The target is an ammonia monooxygenase from Pseudomonadota, possibly a single domain of that protein, and the binder is a 91-residue minibinder.

Target sequence: MDEILSSKLHKMDGIYLHWCPGCKQEHWIFVDEPSGTGARWSYNGNPEIPTFSPSVNIVGQCHYFITNGQIQFCGDSKHELAGQTVPLPNMPH

Starting binder: GLDLEGLSPAGARRALARNQRKQRMVLRVIRRIVRRRGLRFTAENAAAGIVQLRALAREEVGKRVPLTPEMLDVTDEVVRNWLAVASPPPQ

Co-folded model of the target and the binder:
Amino acid sequence: MDEILSSKLHKMDGIYLHWCPGCKQEHWIFVDEPSGTGARWSYNGNPEIPTFSPSVNIVGQCHYFITNGQIQFCGDSKHELAGQTVPLPNMPH
Amino acid sequence: GLDLEGLSPAGARRALARNQRKQRMVLRVIRRIVRRRGLRFTAENAAAGIVQLRALAREEVGKRVPLTPEMLDVTDEVVRNWLAVASPPPQ
Repeated sequence: MDEILSSKLHKMDGIYLHWCPGCKQEHWIFVDEPSGTGARWSYNGNPEIPTFSPSVNIVGQCHYFITNGQIQFCGDSKHELAGQTVPLPNMPH
Repeated sequence: GLDLEGLSPAGARRALARNQRKQRMVLRVIRRIVRRRGLRFTAENAAAGIVQLRALAREEVGKRVPLTPEMLDVTDEVVRNWLAVASPPPQ
């Protein structure tokens, strides 16, 4: 069962889950265990206004930063929010 | 994809919302499978991993709802997410 940290952020073991409004899908950020590329991200410990560092690049799909509860999409993202910054949305039900 | 032709704007919004709920259900099933089976995806196993995960999801989802092709396409996105990279490199 997932641990609900806030309306915006859930946790599954060493992985943090958030909603991506660009991809219209949940994304997984690997903090306490590595991703398939061996990458790990830093998390500021604040589930209400999270920061993850550095960027997350799902190559060919979505490239973004989460800083103080805002999600900033890089211009190479393949969706309508590329290059825009929006508030990190609530996880859907 | 999803066919919205012939729908009013309100009808199209409702159809999109229904499809998104189905996709979220598929993603939750996929997450449970990955956790339960201890699946890990890397660049070397990604193609085989997608095939395996689609088959497992088809079996699990097919027990609950009728399958559509786009419902299983989200499995590829999960595997792609596992292959995310950082820039610059993490710590």

The site spans several target strands, which carry M12, Q25, E26, W28 and N57, and nearby loops, including G36–T37 and P92–H93. The binder meets it with helix 1, helix 3 and its C-terminal loop. All structures and changes in binding described here are computed predictions, untested by experiment. Each design adds one binder mutation to the parent, the best design so far.

## Design 1: P88T

P88T is expected to leave affinity essentially unchanged. In the binder's C-terminal loop, proline has no stable target contact and threonine only grazes target P54, suggesting a peripheral position.

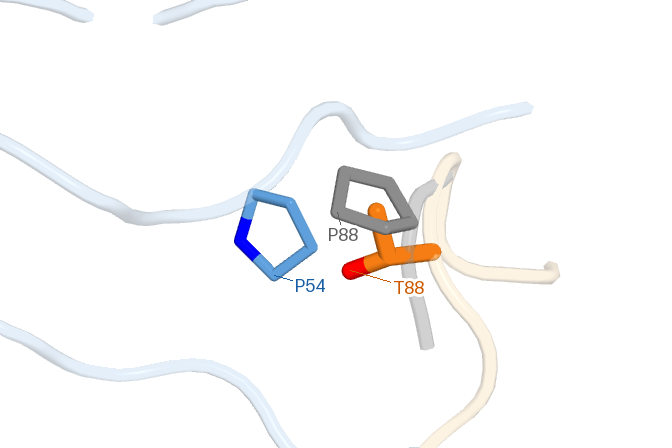
P88T near target P54, with the old side chain gray, the new one orange and target residues blue. Only one of the repeated predictions is pictured each time, with dashes for its possible hydrogen bonds; only those that persist from model to model count as bonds in the text.

## Design 2: L27V

With L27V in helix 1, the modelled interaction stays about as strong. Both hydrophobic side chains pack against target Q25. Binder R31 gains a hydrogen bond to the target E26 backbone but loses its salt bridge to target D2, changes that may offset each other.

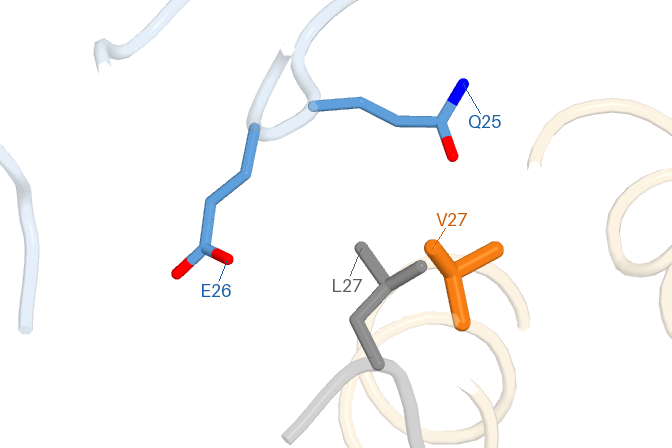
L27V with target Q25 and E26.

## Design 3: T42S

T42S makes no appreciable difference to predicted affinity. Either residue in this binder loop only brushes target G36, so the deleted methyl group probably contributes little.

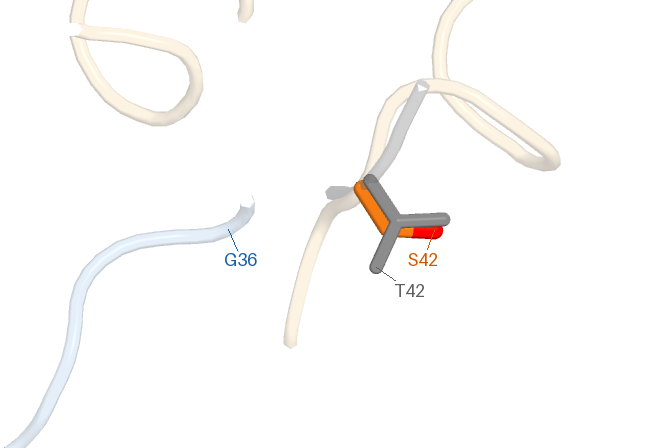
T42S beside target G36.

## Design 4: R35L

Predicted affinity holds steady with R35L. Leucine packs against target M12 from helix 1, as arginine does, which suggests that this contact needs no positive charge.

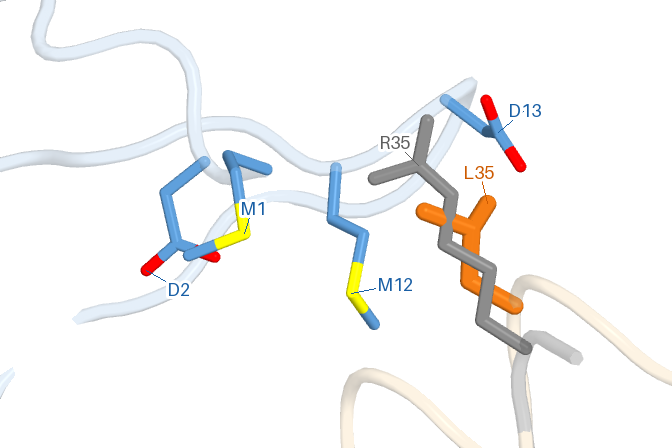
R35L with target M1, D2, M12 and D13.

## Design 5: R28K

R28K is not expected to alter affinity much. In helix 1, arginine donates a hydrogen bond to the backbone of target H93, whereas lysine finds no lasting partner. That bond to the target's last residue appears dispensable.

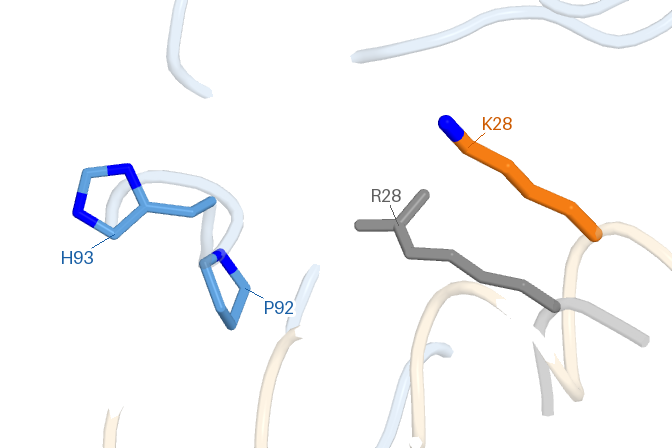
R28K near target P92 and H93.

## Design 6: W82S

W82S in helix 3 leaves the modelled interaction roughly level. Serine gives up tryptophan's packing on target W28 and F30 but keeps the backbone-to-backbone hydrogen bond with target G36. The large ring may add little overall, or a new salt bridge from binder R35 to target E33 may compensate.

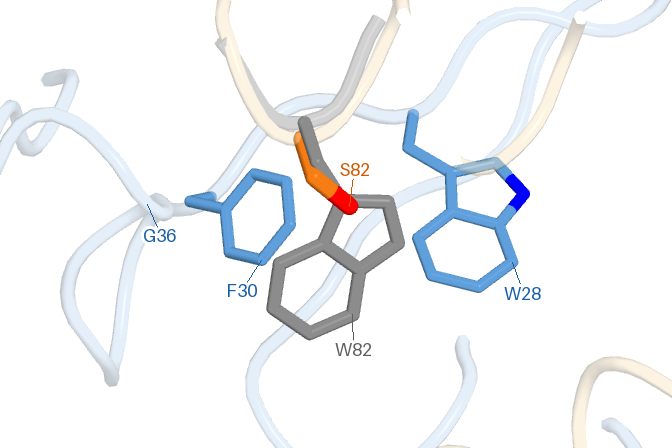
W82S with target W28, F30 and G36.

## Design 7: A43N

Little change in affinity is predicted for A43N. This loop position trades a marginal contact with target G36 for one with T37. Binder R40 hydrogen-bonds to the target backbone at P34 and S35, while binder R35 replaces it in pairing with target E33. None of these first seven mutations is kept.

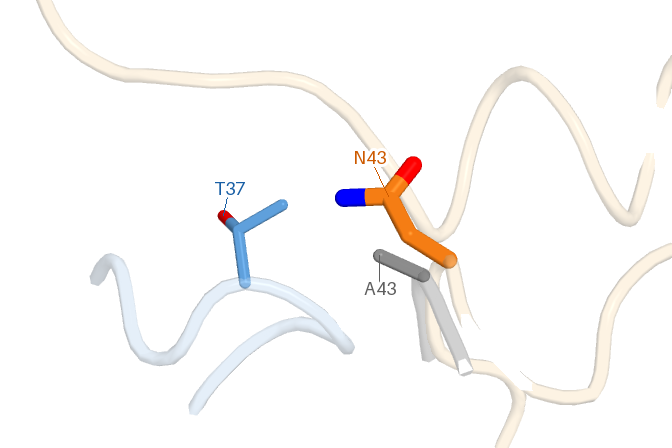
A43N beside target T37.

## Design 8: N81S

N81S is expected to enhance affinity. In helix 3, asparagine packs on target H27, W28 and I58 and hydrogen-bonds to the W28 backbone. Serine retains only the W28 packing and that bond. Elsewhere, binder R24 and T42 gain packing on target H93 and G36, while binder R80 and L83 lose some. A smaller polar side chain may make the same bond with less crowding. This design becomes the parent.

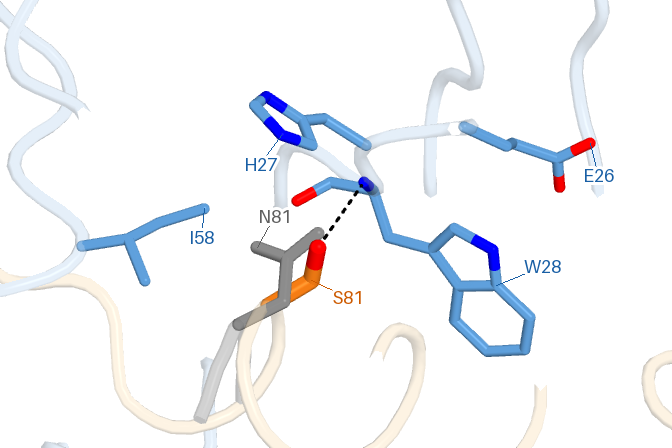
N81S with target E26, H27, W28 and I58.

## Design 9: V78W

The modelled interaction gets weaker with V78W. Tryptophan packs on target W28 from helix 3, as valine does, but the binder shifts and its R24, L27 and R31 lose packing on target H93, E26 and D2, respectively. The ring is probably too bulky to fit without displacing the binder, and the mutation is dropped.

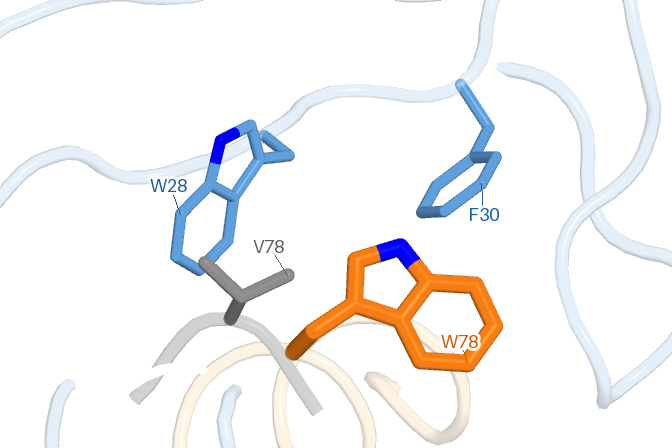
V78W with target W28 and F30.

## Design 10: V85L

V85L has no clear effect on predicted affinity and is not retained. In the C-terminal loop, leucine preserves the backbone hydrogen bond with target N57 and the packing on T37, while exchanging N57 packing for V59. Either aliphatic side chain seems acceptable.

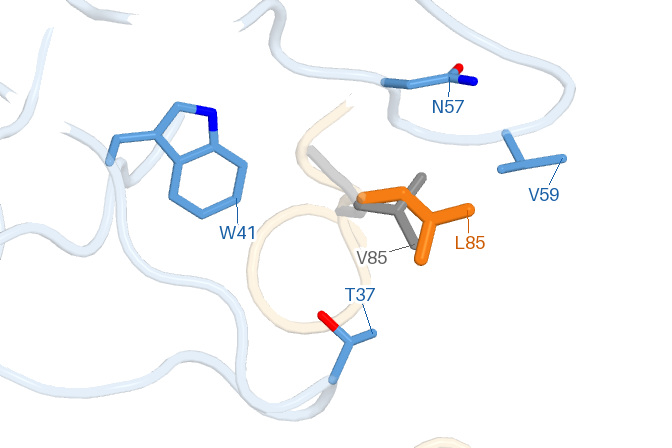
V85L with target T37, W41, N57 and V59.

## Design 11: V78F

V78F is expected to reduce affinity. Phenylalanine still contacts target W28, but the binder moves and loses the same helix 1 packing as with tryptophan. Both results suggest that compact valine fits here better than an aromatic ring, and valine stays.

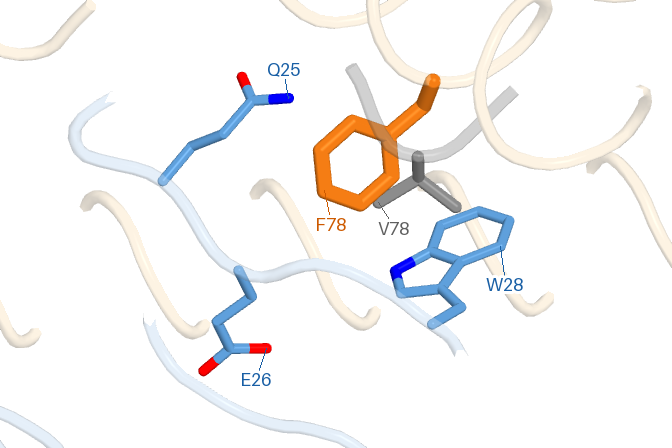
V78F with target Q25, E26 and W28.

## Design 12: A86E

The modelled interaction is about the same after A86E, so alanine is kept. Both residues pack on target W41 and P54 from the C-terminal loop. The added carboxylate forms no salt bridge, and binder R80 loses its hydrogen bond to target Q61.

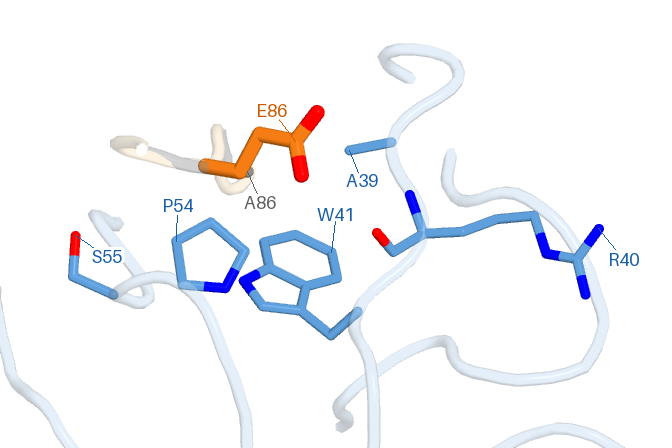
A86E with target A39, R40, W41, P54 and S55.

## Design 13: R35K

R35K leaves predicted affinity near that of the parent and is set aside. In this parent, R35 forms a salt bridge with target D13. Lysine maintains it, consistent with the conserved charge, and packs on target M1 instead of M12 and D13.

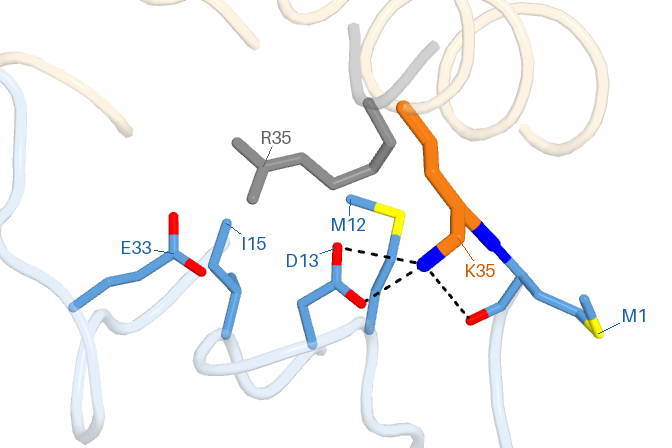
R35K with target M1, M12, D13, I15 and E33.

## Design 14: W82Y

With W82Y, the modelled interaction gets much stronger. Tyrosine leaves target W28 and F30 and packs on G36, keeping the backbone hydrogen bond there. The binder repositions: its L4 meets target P92, and its A12 and R13 meet target H93, while R24, L27 and R31 lose earlier packing.

Removing tryptophan may not be sufficient, since serine is neutral here, albeit in the starting background. Tyrosine's ring against glycine, which has no side chain to obstruct it, may support the new arrangement. This design becomes the parent, carrying N81S and W82Y.

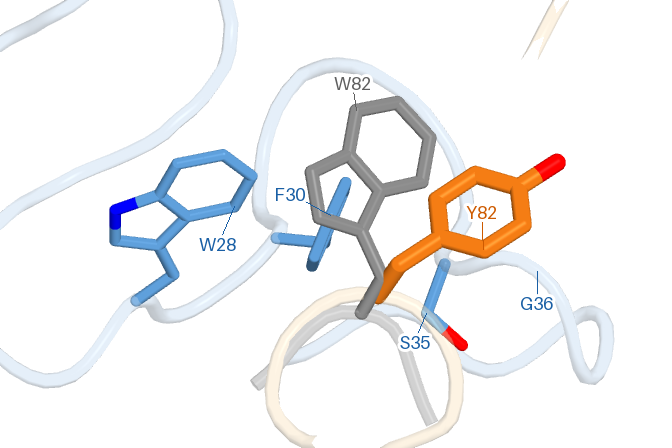
W82Y with target W28, F30, S35 and G36.

## Design 15: V85T

V85T is expected to reduce affinity sharply and is discarded. Threonine resembles valine in shape and retains the backbone bond to target N57, yet the binder shifts. Its L4, A12 and R13 leave target P92 and H93, and contacts of the previous parent return. Local contacts do not explain this, although replacing a methyl with a hydroxyl may disfavor the parent's arrangement.

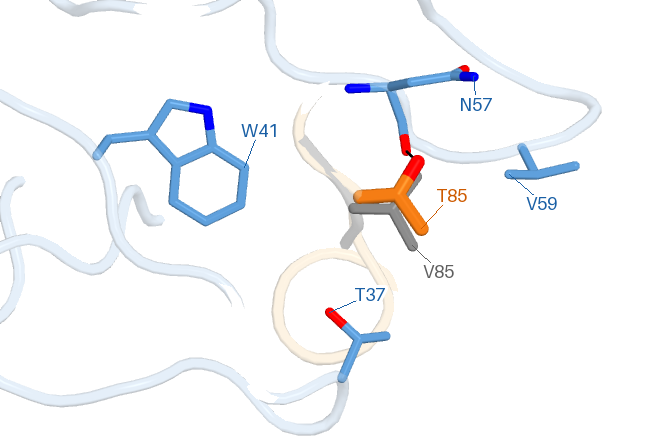
V85T with target T37, W41, N57 and V59.

## Design 16: V85N

The modelled interaction also gets far weaker with V85N, so valine remains. The backbone bond to target N57 persists, but the binder again moves and loses the same packing on target P92 and H93. Given that leucine is tolerated in the earlier parent, polarity is a plausible cause of both losses.

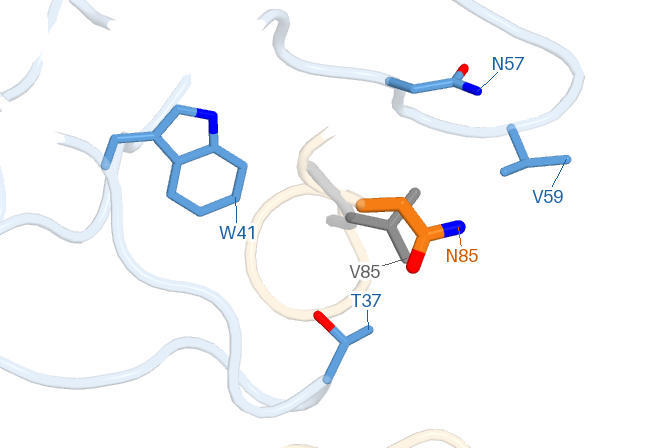
V85N with target T37, W41, N57 and V59.

## Design 17: Q20R

Q20R is expected to give much the same affinity and is not adopted. In helix 1, glutamine hydrogen-bonds to target H10 and E26. Arginine keeps the H10 bond and forms salt bridges with target D2 and E26, but binder N19 loses its bond to E26 and binder A12 leaves target H93. These losses may cancel the benefit of matching the acidic patch.

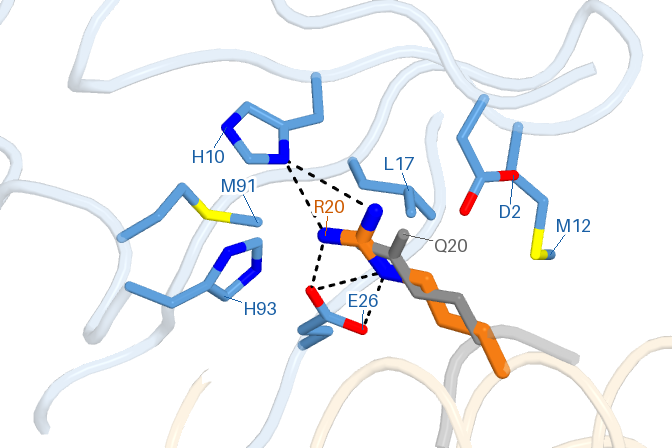
Q20R with target D2, H10, M12, L17, E26, M91 and H93.

## Final design

The best design combines N81S and W82Y. It is predicted to bind far more strongly than the starting binder, and its interface is modelled with confidence.

Final binder: GLDLEGLSPAGARRALARNQRKQRMVLRVIRRIVRRRGLRFTAENAAAGIVQLRALAREEVGKRVPLTPEMLDVTDEVVRSYLAVASPPPQ

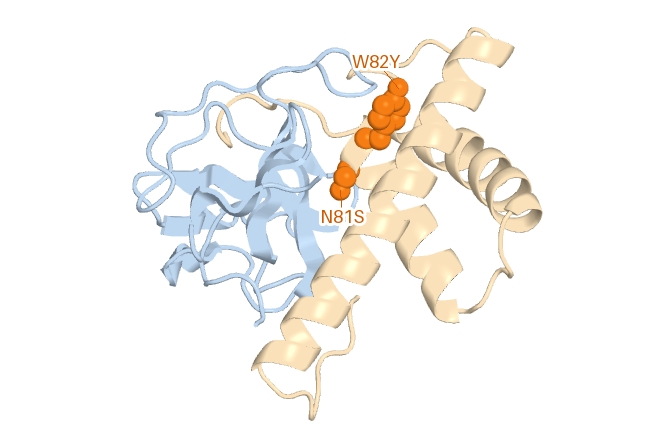
The final complex, with the target pale blue, the binder pale orange and side chains that differ from the start as orange spheres.

## What the target favors

The predictions favor a close fit of helix 3 against target W28 and G36: compact valine at binder position 78, a small polar serine at 81 and tyrosine at 82. The following loop forms backbone hydrogen bonds with target S35, T37, S55 and N57, and appears to prefer a nonpolar residue at binder position 85.

At the other end of the modelled interface, binder L4, A12 and R13 pack on target P92 and H93. Binder N19, Q20, R24 and R31 supply hydrogen bonds and positive charges for the acidic target residues D2, D13, E26 and E33, although extra charge at binder position 20 brings no predicted gain.

The substitutions to avoid, according to the predictions, are large aromatics at binder position 78 and polar residues at 85. Both keep their immediate contact but shift the binder, so each mutation is best judged across the whole interface.